The target is the GGDEF domain of CdgI, a probable diguanylate cyclase from Escherichia coli.

Target sequence: KDFCVMLVDINQFKRINAQWGHRVGDKVLVSIVDIIQQSIRPDDILARLEGEVFGLLFTELNSAQAKIIAERMRKNVELLTGFSNRYDVPEQMTISIGTVFSTGDTRNISLVMTEADKALREAKSEGGNKVIIHHI

Starting minibinder sequence: MSALEKLIVGFAYAKKLAAEEGLVSDNADEKLEELGATEEEYEETRREFEELLDELFGRSSEEEEEER

The two are predicted to dock like this:
Amino acid sequence: KDFCVMLVDINQFKRINAQWGHRVGDKVLVSIVDIIQQSIRPDDILARLEGEVFGLLFTELNSAQAKIIAERMRKNVELLTGFSNRYDVPEQMTISIGTVFSTGDTRNISLVMTEADKALREAKSEGGNKVIIHHI
Amino acid sequence: MSALEKLIVGFAYAKKLAAEEGLVSDNADEKLEELGATEEEYEETRREFEELLDELFGRSSEEEEEER
Repeated sequence: KDFCVMLVDINQFKRINAQWGHRVGDKVLVSIVDIIQQSIRPDDILARLEGEVFGLLFTELNSAQAKIIAERMRKNVELLTGFSNRYDVPEQMTISIGTVFSTGDTRNISLVMTEADKALREAKSEGGNKVIIHHI
Repeated sequence: MSALEKLIVGFAYAKKLAAEEGLVSDNADEKLEELGATEEEYEETRREFEELLDELFGRSSEEEEEER
């Protein structure tokens, strides 16, 4: 079965904590998670993996749909924490997303997660606030 | 278990932890029940996934940066 894993990193979250304190940082974290949750389907799995890194697992989708969902998450975080300022956060936040799409004939979870991490690192190296998609 | 099934287990357990903290909504139990795996399979897979997360986002990342 086709599936998609996305790794999400909140850009500059350590600086947010340093500049505004952990109470504000926690509010930013909750706000971003809420935006992401509203950007995905009820049956999709969103989990916190480590610190400001989140993971998502999607099934029953094709690669075009995966790209649409990832860009929706990215755009919603940027928009709703920035100009619209719908979330009471101290400054605009963005996220970087590394995505791996698999047609289901994959080898093991290490391959899947490592490739998603490579895509995430690529997104960050290109300046962040980007979606990178790898296929396996 | 397939890679997808293992990923469902790993992500569902991580989601349960996040849900206990109030960060996300909780549908993890439903996802886990649908797989029908044994208690041993869930435990082994959870451990495998946790070790992988540590390698990717914990000590392995720090070691790579420090060694450069």

Every structure and effect described here comes from computational prediction, not from measurement.

What does p.Ala3Gln do in the binder's first helix?

The change is predicted to be neutral, so the starting design remains the parent sequence. Ala3 rests against the target's Asn108, while glutamine also reaches Arg107 and hydrogen-bonds to the Ile109 backbone. Binder Leu4 and Leu7 lose contact with target Leu57, which may cancel the gain.

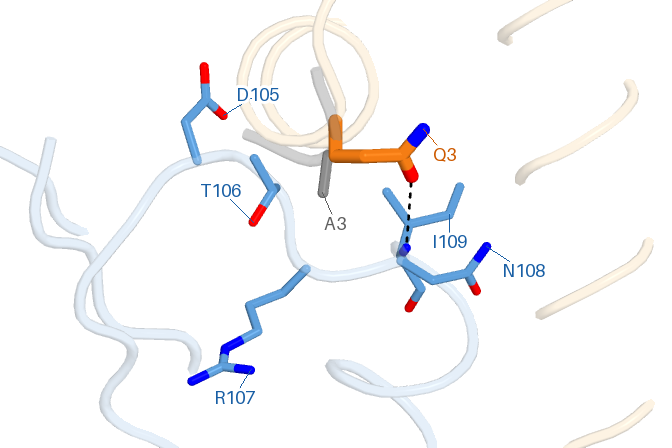
The p.Ala3Gln change, with the old side chain gray, the new one orange, and target residues Asp105 to Ile109 blue. In every panel, a dashed line is a polar contact in that particular model; only those that persist from model to model count as bonds in the text.

How does p.Ala3Tyr + p.Phe11Met fare in the same helix?

It ranks far lower and is dropped. Tyr3 spreads over the target loop from Thr106 to Asn108. Met11 keeps phenylalanine's contacts with the target strand from Gly55 to Leu57 but loses Met113. Either change could be responsible.

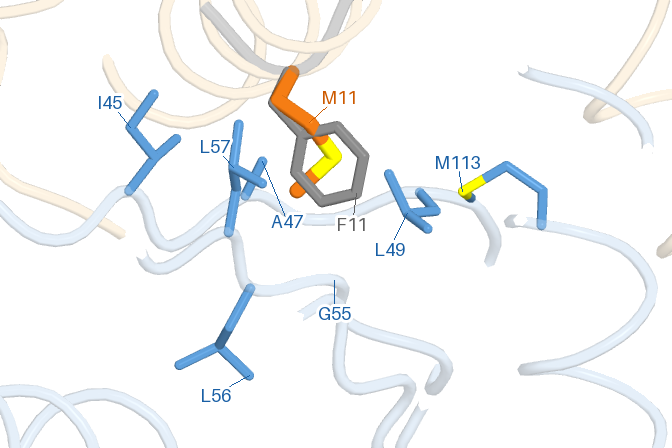
The p.Phe11Met change near target Ile45, Gly55, Leu56, Leu57 and Met113.

What follows from p.Lys31His in the second helix?

Predicted affinity is slightly higher, and this becomes the parent sequence. Lysine forms a salt bridge and a hydrogen bond with target Asp43 and leans on Ile45. Histidine keeps only the Ile45 contact, so the contacts do not explain the gain.

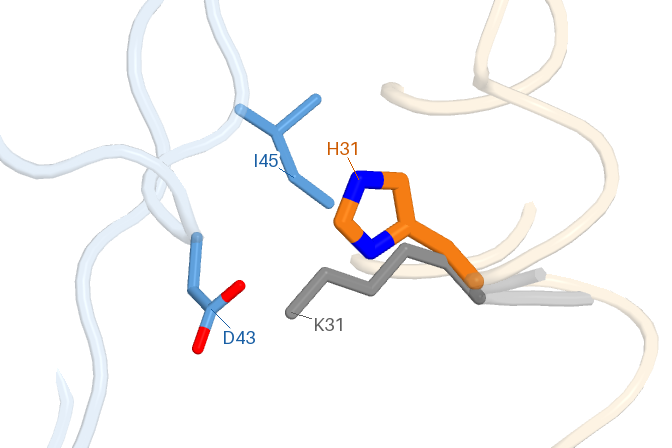
The p.Lys31His change beside target Asp43 and Ile45.

What happens with p.Phe11Glu + p.Glu66Tyr?

The pair is predicted to be strongly deleterious, and the binder can no longer be placed reliably. Phe11 covers a nonpolar target patch including Ile45, Leu57 and Met113, whereas Glu66, in the fourth helix, only grazes target Lys14. Putting a charge on that patch is the likelier cause, though this round does not isolate it.

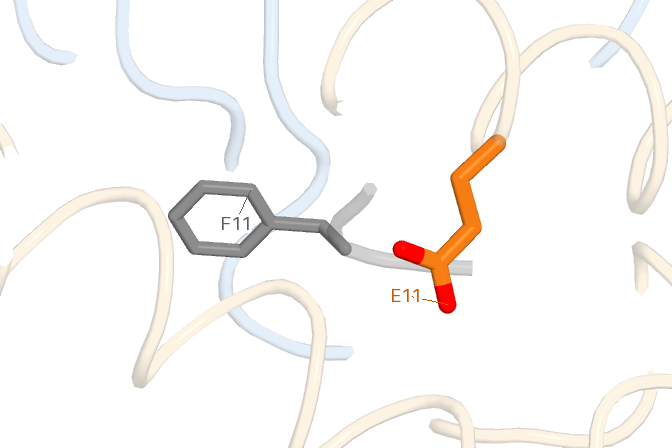
The p.Phe11Glu change, with the old binder laid onto the new pose and no target residue close enough to draw.

Where does p.Ala18Glu + p.Glu21Gln, in the first helix, leave the design?

It ranks lower than the parent sequence. The salt bridge to target Arg48 moves from binder position 21 to 18, where alanine made little contact, and Gln21 offers a hydrogen bond instead. The original position may suit the charge better.

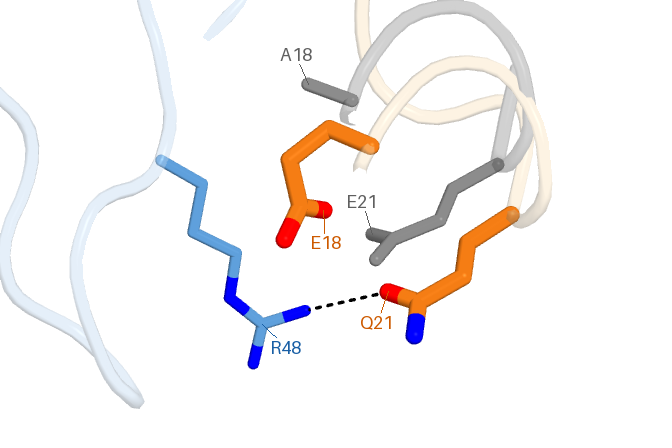
The p.Ala18Glu + p.Glu21Gln changes around target Arg48.

What is the effect of p.Val24Met + p.Leu56Asn?

Predicted affinity is about the same, and neither change is kept. In the binder's loop, Met24 extends valine's contact with target Leu46 to Val33, Ala47 and Phe54. In the third helix, Asn56 largely gives up leucine's packing against target Met113, Thr114 and Asp117. The effects may cancel, or both may be small.

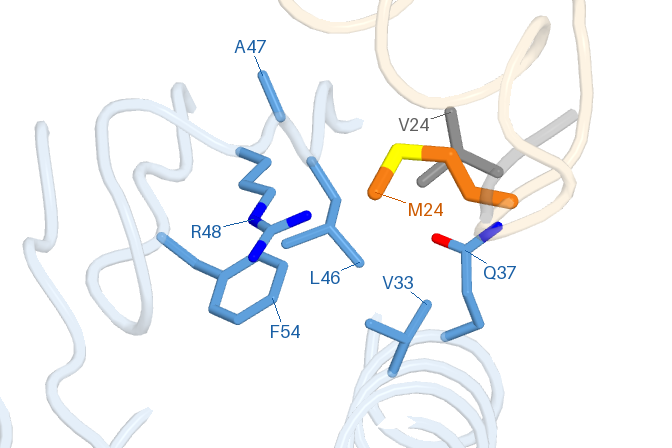
The p.Val24Met change among target Val33, Leu46, Ala47 and Phe54.

How does the interface respond to p.Leu4Trp + p.Leu53Trp?

Predicted affinity is much lower. In the first helix, Trp4 meets the same target residues as leucine: Lys1, Phe3, Leu57 and Thr59. In the third, Trp53 keeps target Leu49 and adds Met113. Binder Ala3 and Leu7 lose contacts, suggesting that the extra bulk shifts the first helix.

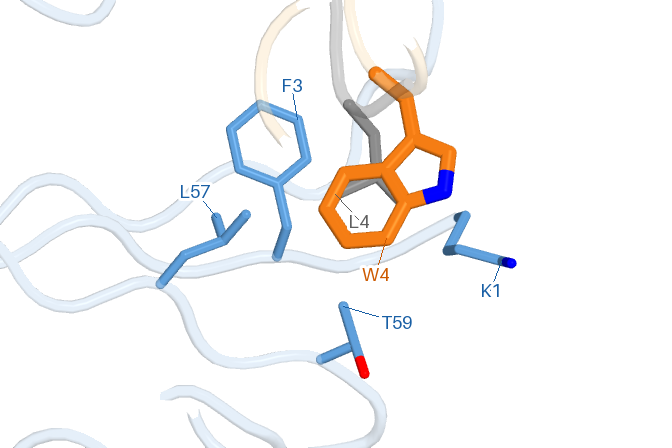
The p.Leu4Trp change against target Lys1, Phe3, Leu57 and Thr59.

What comes of p.Lys15Ser + p.Glu63Ala?

This design ranks far higher and becomes the parent sequence. Lys15, in the first helix, lies against target Ile45, whereas serine hydrogen-bonds to the Leu46 backbone and touches Ala47. Binder Leu23 also gains target Val33 and Phe54. A small polar side chain may let the binder settle closer to the strand. Binder position 63, in the fourth helix, has no lasting contact either way, but a contribution cannot be excluded.

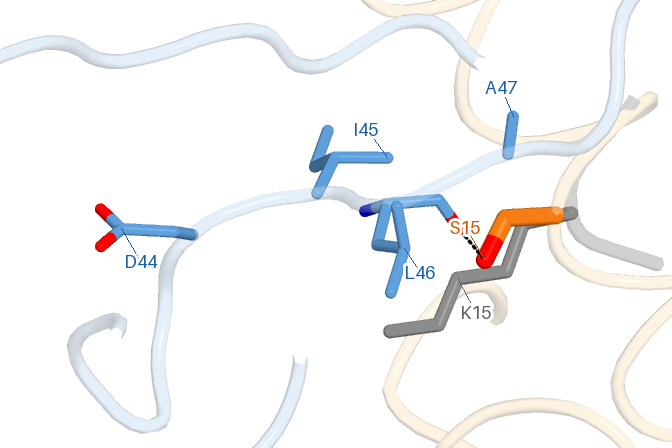
The p.Lys15Ser change alongside target Asp44, Ile45, Leu46 and Ala47.

How does p.His31Trp + p.Leu53Ile compare?

It is predicted to be deleterious. Trp31 retains histidine's contacts with target Asp43 and Ile45 and adds Thr59, while Ile53 still meets target Leu49. Binder Leu4, Leu7 and Phe11 each lose some packing, so one or both new shapes may disturb the fit nearby.

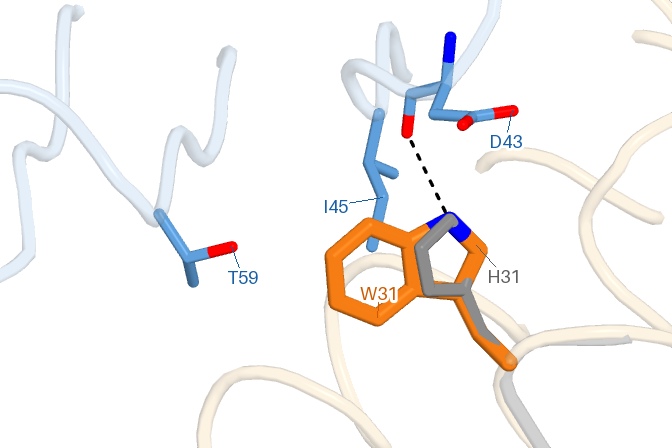
The p.His31Trp change near target Asp43, Ile45 and Thr59.

What about p.Phe11Leu + p.Glu65Gln?

The pair ranks about level, leaving the parent sequence in place. Leu11 keeps target Gly55 and Leu57 but loses the ring's other contacts, including Met113. Binder position 65 stays off the interface. An aromatic ring therefore seems dispensable at position 11, and losing Met113 is unlikely by itself to explain the Met11 round.

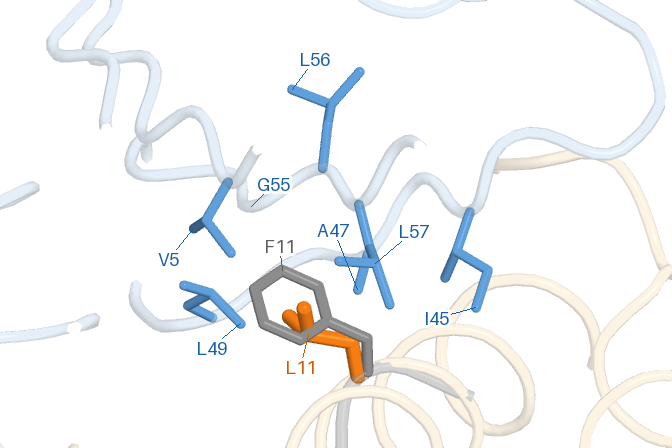
The p.Phe11Leu change over target Val5, Ile45, Gly55 and Leu57.

What does p.Ser25Ile do in the binder's loop?

Predicted affinity is lower. Serine hydrogen-bonds to target Gln37 through both backbone and side chain, but isoleucine has no hydroxyl and keeps only the backbone bond. Binder Leu23 also loses target Leu29, Val33 and Phe54, suggesting that serine helps position the loop.

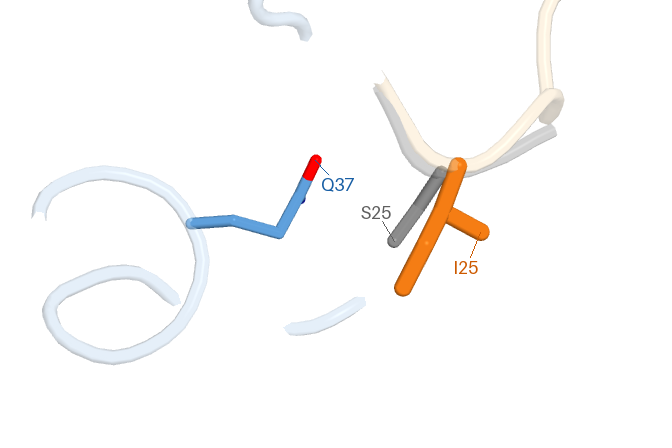
The p.Ser25Ile change next to target Gln37.

How does p.Leu4Trp + p.Ala12Glu turn out?

It ranks far lower. Trp4 loses leucine's contact with target Leu57, and Glu12, also in the first helix, brings a charge against nonpolar target Ile45, which alanine only brushes. Both could hurt. Tryptophan at position 4 is again suspect, although it has not been tested alone.

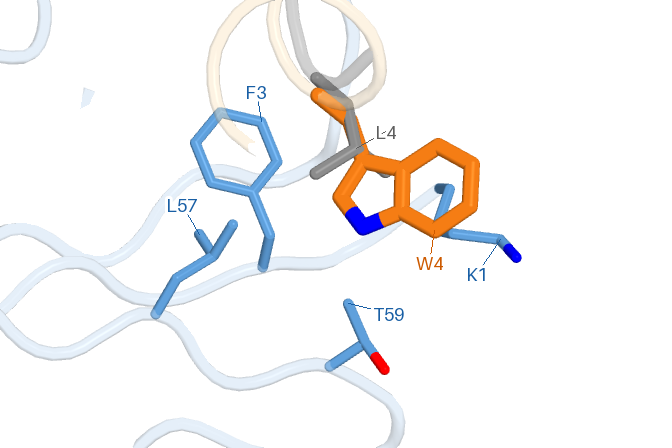
The p.Leu4Trp change with target Lys1, Phe3, Leu57 and Thr59.

What results from p.Leu56Thr?

The change is predicted to be neutral and is not carried forward. Threonine still touches target Asp117 but no longer reaches Met113. Together with the asparagine round, this suggests that leucine's packing here matters little.

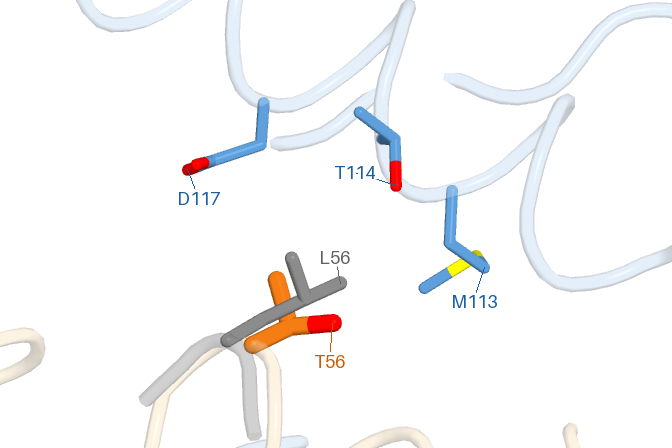
The p.Leu56Thr change facing target Met113, Thr114 and Asp117.

Where does p.Ala14Met + p.Glu34Arg rank?

It ranks slightly higher, and both changes join the parent sequence. In the first helix, Met14 packs against target Leu49, which alanine scarcely reaches. In the second, Arg34 forms a salt bridge with target Asp43, where glutamate had no stable partner. Both suit their surroundings chemically, and their contributions cannot be separated.

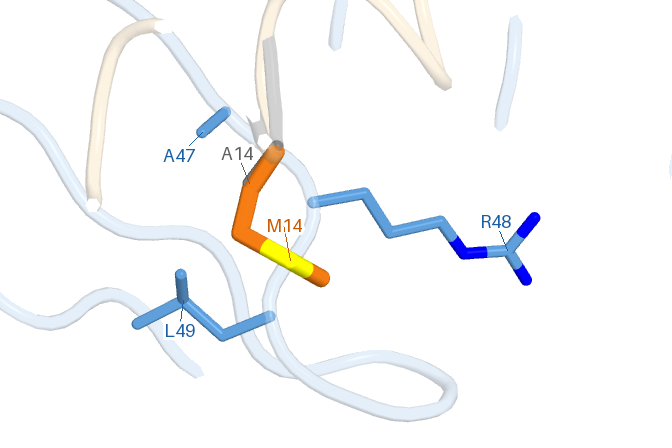
The p.Ala14Met change beside target Ala47, Arg48 and Leu49.

What happens with p.Ser15Leu + p.Leu53His?

The combination is predicted to be strongly deleterious. Leu15 cannot make serine's hydrogen bond to the target's Leu46 backbone and hardly engages that strand. His53 replaces nonpolar packing against target Leu49 with a hydrogen bond to its backbone. Either loss could account for the drop.

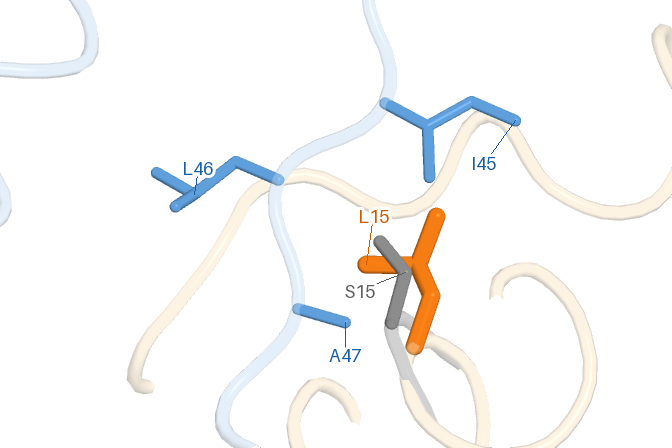
The p.Ser15Leu change by target Ile45, Leu46 and Ala47.

Which design ranks highest overall?

The one carrying p.Ala14Met + p.Lys15Ser + p.Lys31His + p.Glu34Arg + p.Glu63Ala ranks far higher than the start, and its interface is predicted with confidence.

Final sequence: MSALEKLIVGFAYMSKLAAEEGLVSDNADEHLERLGATEEEYEETRREFEELLDELFGRSSEAEEEER

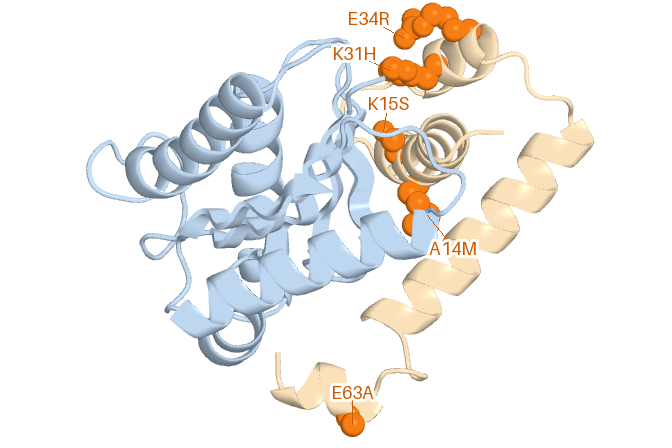
The final complex, with the target pale blue, the binder pale orange, and side chains that differ from the start as orange spheres.

What does this target want from a binder?

The predictions favor a nonpolar core of moderate bulk. Binder Leu4, Leu7, Ile8 and Phe11 cover the target surface around Phe3, Leu57 and Met113, with leucine apparently tolerated at position 11. Binder Leu23 reaches target Val33 and Phe54, binder Phe49 and Leu52 meet target Met113, and binder Met14, Leu53 and Phe57 surround target Leu49. Position 56 accepts smaller polar residues.

Around that core, they favor serine at binder positions 15 and 25, bonding to the target's Leu46 backbone and Gln37, and His31 and Arg34 facing target Asp43. They disfavor isoleucine at 25. On the less certain evidence of paired changes, they also disfavor glutamate at 11 or 12, tryptophan at 4 or 31, larger residues at 15, replacing Leu53, and moving the acid from 21 to 18. Added contacts alone do not reliably raise predicted affinity, particularly when existing packing is lost.